The target is a PilZ domain-containing protein from a Gammaproteobacteria bacterium. The binder, a nanobody, addresses a site formed mostly by strands and loops. Everything said here about structures and binding outcomes comes from computational prediction, not from measurement.

Target sequence: MTNFSDKPFREKRLFPRIVTQCQVLYRTPESKGWNVARLVDFSAIGMRIECDELLLLETPLSLQVKPCEDKVIPAISAEGRVVRCEPNADLRYEIACKLTKVSPA

Starting nanobody: QVQLQESGGGLVQAGGSLRLSCAVSGSVFIILIMDWYRQAPGKQRELVASLSVMGNIDYADSVKGRFTITRDNAKNTVYLQMNSLKPEDTAVYYCHANILRRGGEGEFGDYWGQGTQVTVSS

Structure prediction before any mutation:
């Protein structure tokens, strides 16, 4: 068995300027409809989004990622849970979500 | 079934250039990351360049300014342009991608090519 699968993935934080916007719609069990967030990052370990509300750890999320104009991201339906929520400088929250299901929308 | 195929390796004199290609084929839904790694004899494998689905690019310090990673979305192909090559760049170069296959929803996999040799003579 080769050990290529053991190497760490590298992920680089972006957005030194906020130029590109990818929209994600999300829902919690308490939501009455879809809420809008900005896609911050999408990787094998999960998805980070920026939104207007604080979400508690372990909150289940349903997510709908809209196709991004300048990226190779198709329409995506995903399920996951909140693993981190941190306020940012814009009075918004950056939410890290561990994904449990990812499929075409 | 997903396959990665590298091409473009070979022997080149120091100061020269090569362009590596990695074509991804098969039932691909989304590619999150496409990377180049290299491994010289007796050394650990190291990341050379990484390109994320978000457009993020990262390079090893040893290749910054000399190597450029790009992709052709229509062909699911990533390239590594290697300029100003040095003997220490000699290695087998591996393409790696983190991919969700169509029909494999919920789980991303790591896929590797078989490698292409780059040899830089002094």

Residues are numbered sequentially along each chain, not by an antibody scheme. The site includes the target stretches Leu39 to Gly46, Lys71 to Ile76 and Thr100 to Ala105. The nanobody initially meets it mainly through Phe29, Ile30 and Leu32 in CDR1, Val53 and Met54 in CDR2, and Leu100, Gly106 and Phe108 in CDR3. Each mutant carries one nanobody substitution and is compared with the reference, the best design up to that point.

The CDR3 substitution p.Gly106Ser leaves predicted affinity essentially unchanged. Glycine forms a backbone-to-backbone hydrogen bond with target Val102. In a shifted pose, serine hydrogen-bonds to the backbone of target Thr100 and Val102 and rests against Lys101. These contacts bring no evident net benefit, and the starting design remains the reference.

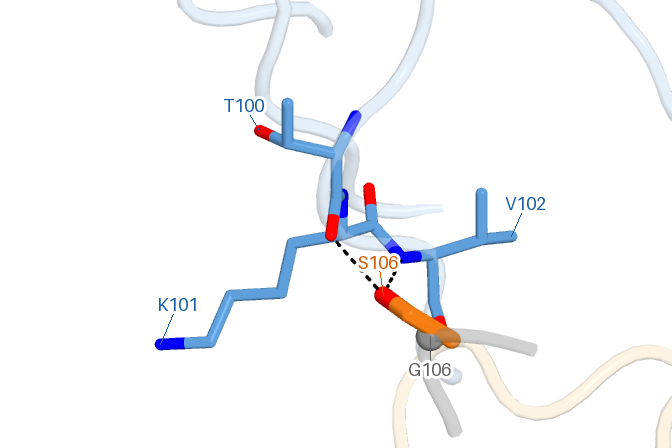
p.Gly106Ser beside target Thr100, Lys101 and Val102, with the old side chain gray, the new one orange and target residues blue, as in all close-ups. Dashes in these pictures mark polar contacts in a single prediction; some don't hold up in repeat predictions, and the text doesn't count them.

In CDR1, p.Phe29Met is expected to reduce affinity. The phenylalanine ring lies against target Pro74, Ile76, Ser103 and Pro104, whereas the mutant cannot be placed reliably. A flexible chain may be a poor replacement for a flat ring between these prolines.

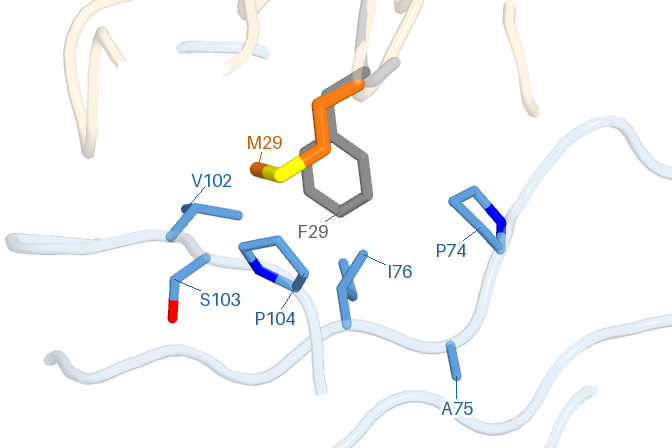
p.Phe29Met with target Pro74 to Ile76 and Val102 to Pro104.

With p.Phe108Gly in CDR3, predicted affinity is lower. Phe108 covers the hydrophobic target residues Phe42 and Val102. Glycine has no side chain to do so and may also loosen the loop, and no dependable binding pose emerges.

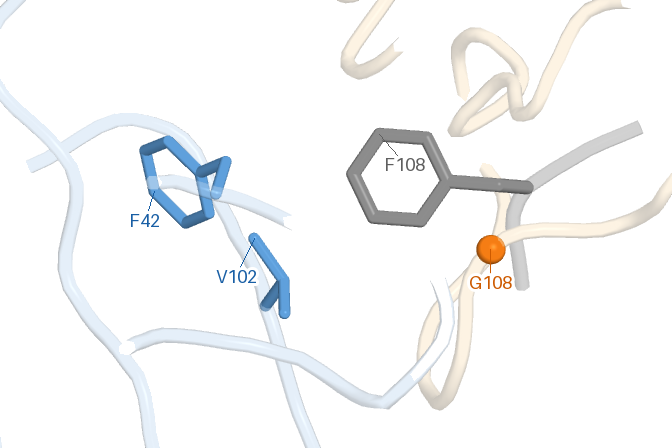
p.Phe108Gly near target Phe42 and Val102.

At the same position, p.Phe108Pro also lowers predicted affinity, and the pose is again uncertain. Proline is nonpolar, but it is probably too short to reach target Phe42 and Val102 as the ring does, and it constrains the backbone.

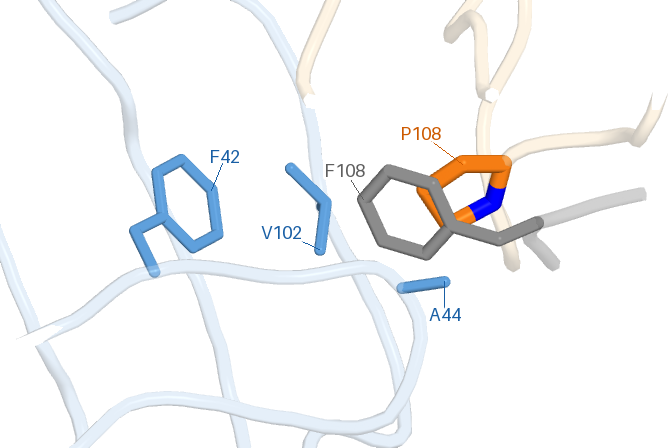
p.Phe108Pro near target Phe42, Ala44 and Val102.

The substitution p.Phe29Tyr is expected to enhance affinity. Tyrosine keeps the packing against target Pro74 and Pro104 and adds a hydrogen bond to the backbone of Ala75, presumably through its hydroxyl. As the pose adjusts, nanobody Ile30 leaves target Phe42 and takes over the contact with Ile76. Combining a ring with a polar anchor plausibly explains the gain, and this mutant becomes the reference.

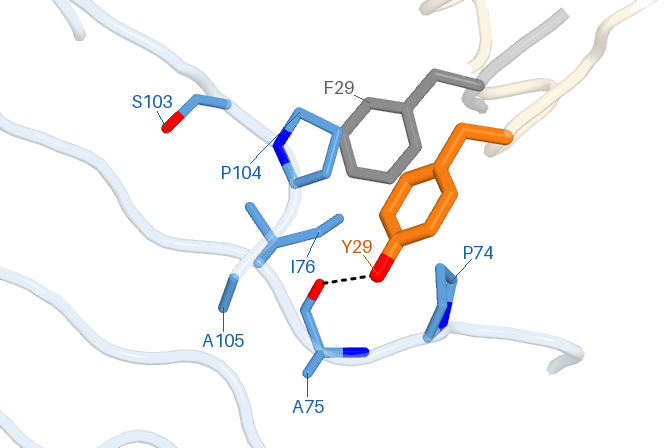
p.Phe29Tyr with target Pro74 to Ile76 and Ser103 to Ala105.

Predicted affinity is about the same after p.Asn56His in CDR2. Asparagine hydrogen-bonds to target Asp41, which histidine only grazes. That bond appears to contribute little on balance, and the reference keeps Asn56.

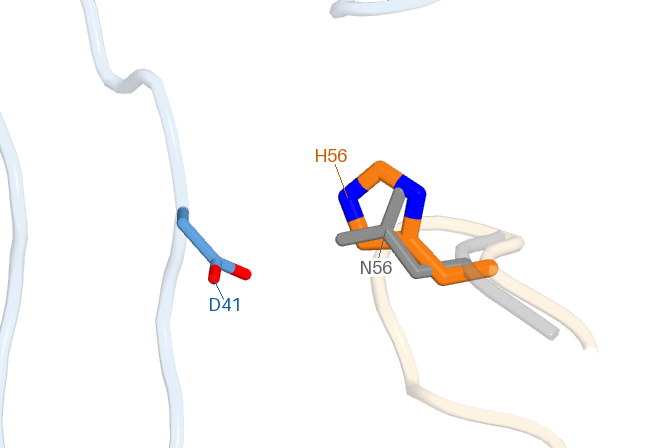
p.Asn56His beside target Asp41.

For p.Leu100Lys in CDR3, predicted affinity is much lower. Leucine sits against target Ser103 and Pro104, while the lysine mutant has no well-defined pose. This surface offers no acidic side chain, so a positive charge is probably costly to bury there.

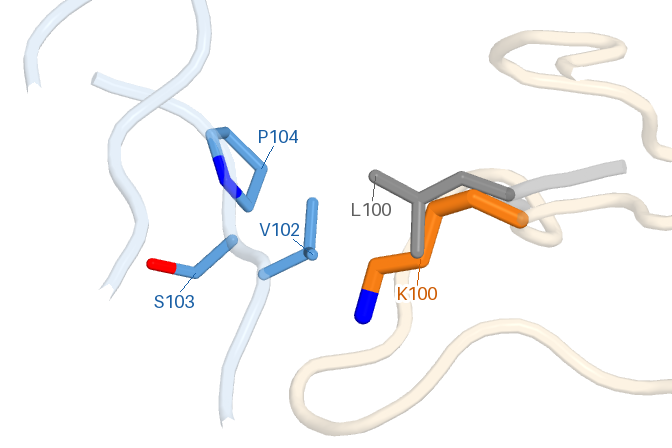
p.Leu100Lys with target Val102, Ser103 and Pro104.

Replacing the CDR1 tyrosine through p.Tyr29Ile is expected to reduce affinity. Isoleucine contacts target Ser103 and Pro104 but gives up Pro74 and the hydrogen bond to Ala75. The pose shifts, and nanobody Gly106 and Phe108 both lose target Val102. New contacts elsewhere, including nanobody Ile30 on target Phe42, apparently do not compensate.

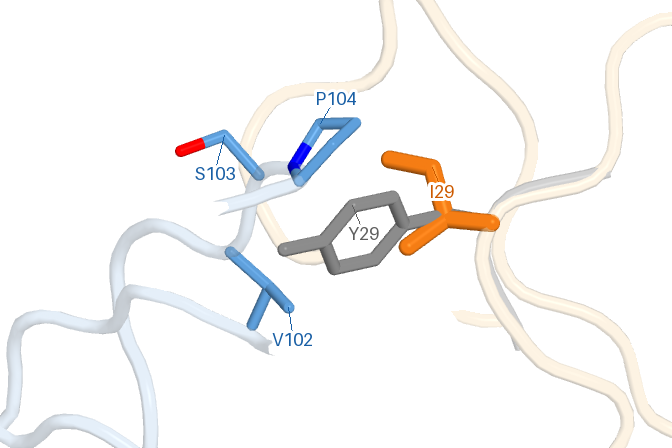
p.Tyr29Ile with target Val102, Ser103 and Pro104, the old binder laid onto the new pose.

The mutant p.Leu100Tyr has a far lower predicted affinity. Tyrosine packs against target Val102 and hydrogen-bonds to its backbone, but leucine's contacts with Ser103 and Pro104 disappear, as does the bond from nanobody Gly106 to Val102. Together with the lysine result, this suggests that the position suits a compact, nonpolar side chain.

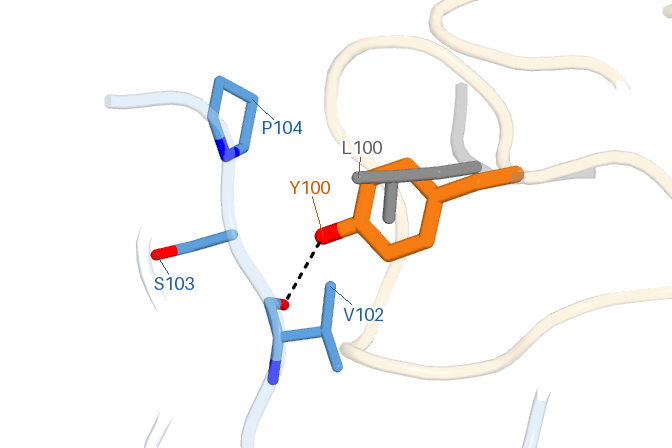
p.Leu100Tyr with target Val102, Ser103 and Pro104.

In CDR2, p.Val53Glu is expected to reduce affinity sharply. Valine makes a hydrophobic contact with target Ile73, and with glutamate the complex cannot be modelled with confidence. A likely cause is the cost of stripping water from a carboxylate against a nonpolar surface.

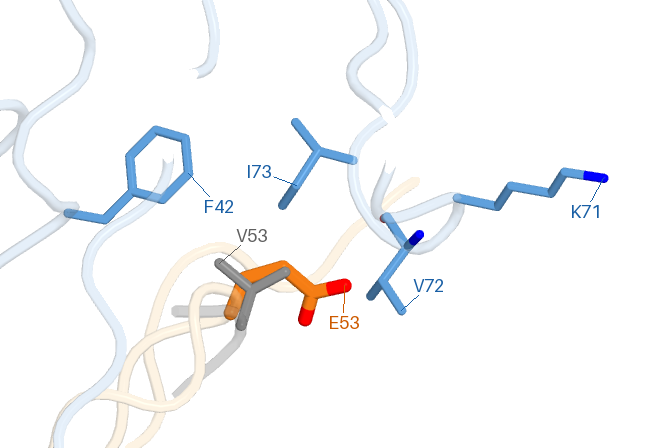
p.Val53Glu with target Phe42, Lys71, Val72 and Ile73.

Predicted affinity is higher with p.Leu32Phe in CDR1. Leucine touches target Phe42, Ser43 and Ala44, whereas phenylalanine reaches Phe42, Ile76 and Val102, a more hydrophobic group that probably suits the larger ring. The pose shifts, bringing nanobody Ile33 and Val53 onto target Phe42 and letting Ser52 hydrogen-bond to target Asp41. The losses include the bond from nanobody Gly106 to target Val102 and the contact of Phe108 with target Phe42. This mutant, carrying Tyr29 and Phe32, becomes the reference.

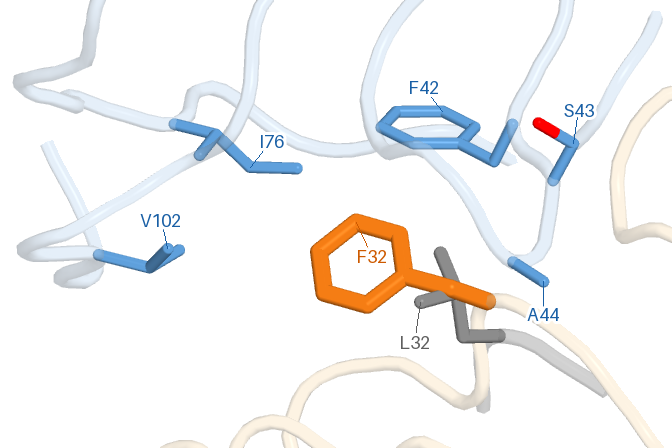
p.Leu32Phe with target Phe42, Ser43, Ala44, Ile76 and Val102.

On this background, p.Asn56His again makes no appreciable difference to predicted affinity. Asparagine both packs against target Asp41 and hydrogen-bonds to it, and histidine retains only the packing. The bond once more seems dispensable, and the reference is unchanged.

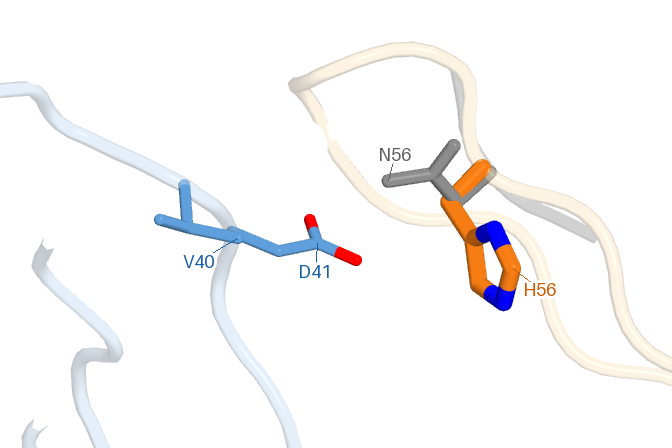
p.Asn56His beside target Val40 and Asp41.

The substitution p.Tyr29His lowers predicted affinity. Histidine only brushes target Pro74 and Pro104 and lacks tyrosine's bond to Ala75, while neighboring nanobody Ile30 loses target Ile73 and Ile76. Aromatic character alone seems insufficient when the ring is smaller and more polar.

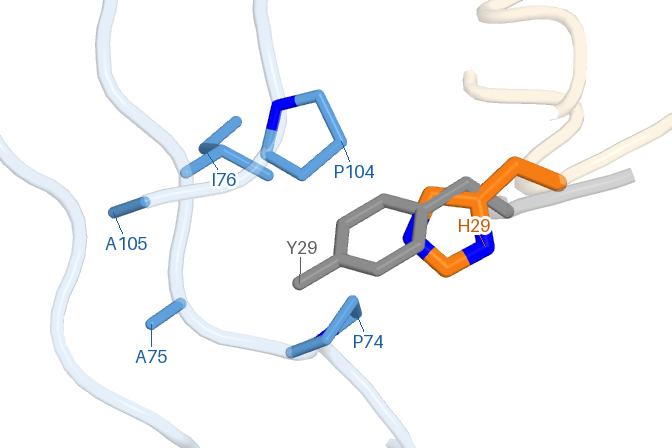
p.Tyr29His with target Pro74, Ala75, Ile76, Pro104 and Ala105.

With p.Tyr29Leu, predicted affinity falls steeply. The nanobody adopts a different pose, in which leucine contacts target Ile76, Ser103 and Pro104 but neither Pro74 nor Ala75. Like the methionine and isoleucine results, this suggests that hydrophobicity cannot replace the shape and reach of a six-membered ring.

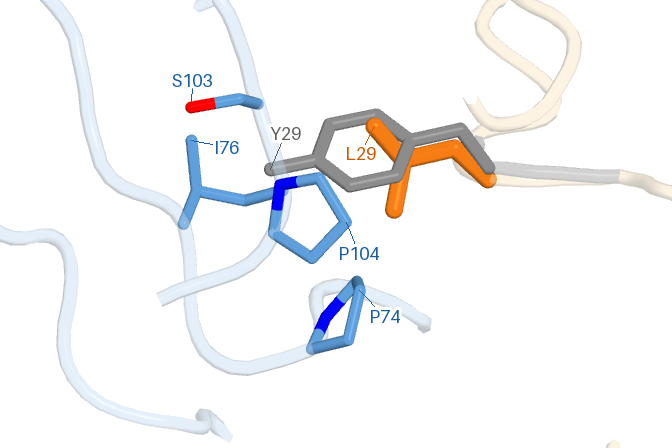
p.Tyr29Leu with target Pro74, Ile76, Ser103 and Pro104, the old binder laid onto the new pose.

In CDR3, p.Glu105Trp is expected to reduce affinity greatly. Neither side chain makes lasting contact with the target, although the pose moves and nanobody Ile33 loses target Phe42. The contacts do not account for an effect this large, which may arise within the loop itself.

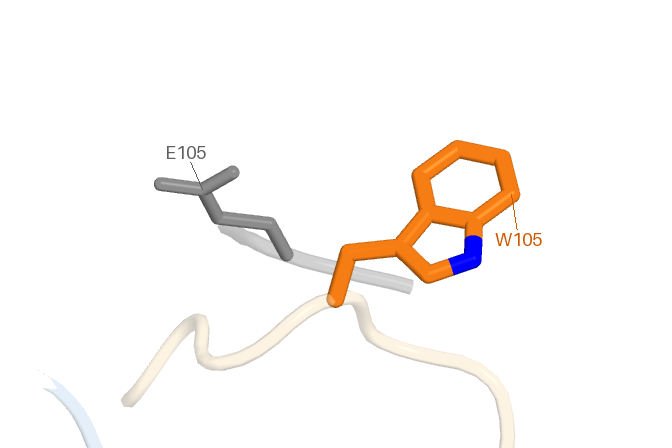
p.Glu105Trp, with the old binder laid onto the new pose and no target residue close enough to be drawn.

Predicted affinity is much lower for p.Gly106Tyr. Glycine has no stable target contact in this reference, and tyrosine only skims target Lys101. In the shifted pose, nanobody Phe32 leaves target Ile76 and Val102 for Ser43 and Ala44, and Ile30 also loses Ile76. Since serine was tolerated earlier, bulk at this position may be what disturbs the hydrophobic packing.

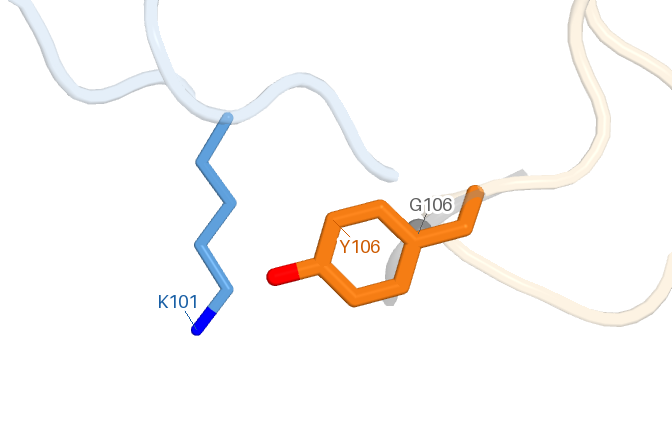
p.Gly106Tyr beside target Lys101.

The substitution p.Phe108Met is expected to enhance affinity. Phenylalanine here packs only against target Val102, while methionine lightly touches Val102 and the stretch from Ser43 to Gly46. The backbone bond between nanobody Gly106 and target Val102 returns, although nanobody Phe32 loses Val102 and Ile33 loses target Phe42. Methionine may let the loop settle while retaining nonpolar bulk that glycine and proline lacked on the starting background. This mutant becomes the reference.

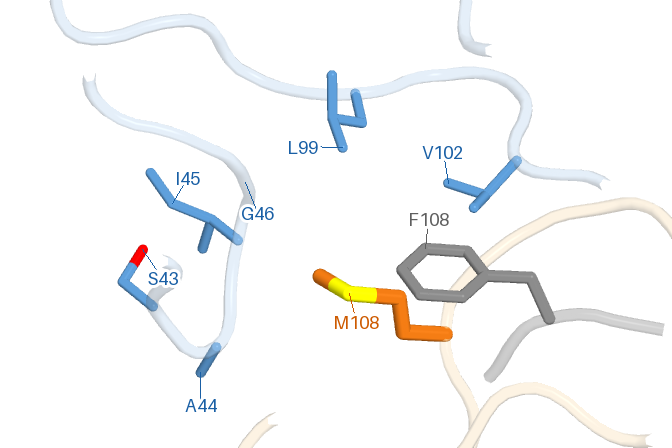
p.Phe108Met with target Ser43 to Gly46, Leu99 and Val102.

For p.Ile99Val in CDR3, predicted affinity is far lower. Neither residue makes persistent contact with the target. The bond from nanobody Gly106 to target Val102 is lost, while framework Asn73 gains one to the backbone of target Lys71. These changes do not readily explain the size of the drop, but Ile99 may help support the loop. The reference is retained.

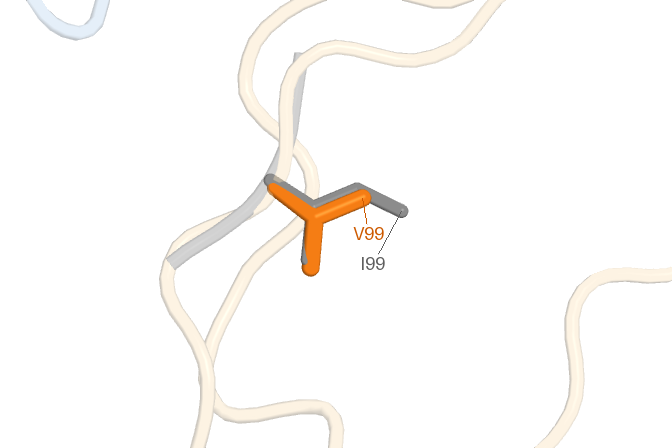
p.Ile99Val, with the old binder laid onto the new pose and no target residue close enough to be drawn.

The best design overall carries p.Phe29Tyr, p.Leu32Phe and p.Phe108Met. Its predicted affinity is much higher than that of the starting nanobody, and its interface is modelled with confidence.

Final sequence: QVQLQESGGGLVQAGGSLRLSCAVSGSVYIIFIMDWYRQAPGKQRELVASLSVMGNIDYADSVKGRFTITRDNAKNTVYLQMNSLKPEDTAVYYCHANILRRGGEGEMGDYWGQGTQVTVSS

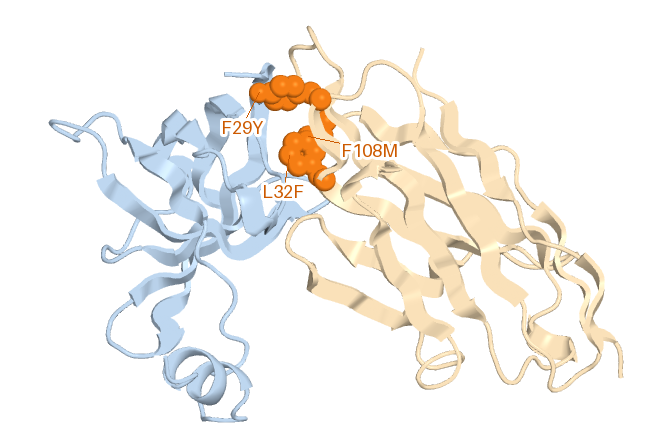
The final complex, with the target pale blue, the binder pale orange and the side chains that differ from the start shown as orange spheres.

The predictions favor a largely hydrophobic interface anchored by hydrogen bonds to the target backbone. In CDR1, they favor tyrosine at position 29, lying against target Pro74 and Pro104 and bonding to Ala75, and phenylalanine at 32, against target Phe42 and Ile76. Nanobody Ile30, which was not varied, adds packing on target Ile73, Pro74 and Ile76. In CDR2, nonpolar Val53 covers target Phe42 and Ile73, and the untested Met54 contacts target Cys22, Leu39, Asp41 and Lys71. Nanobody Ser52 and Asn56 bond to target Asp41, although position 56 also accepts histidine. In CDR3, the predictions favor leucine at 100 against target Val102 to Pro104, a small residue at 106 beside the target backbone and, alongside Tyr29 and Phe32, methionine at 108.

They disfavor aliphatic residues, methionine or histidine at nanobody position 29, glutamate at 53, lysine or tyrosine at 100, bulky aromatics at 105 and 106, and glycine or proline at 108. They also favor keeping Ile99, a sign that CDR3 residues can matter without touching the target.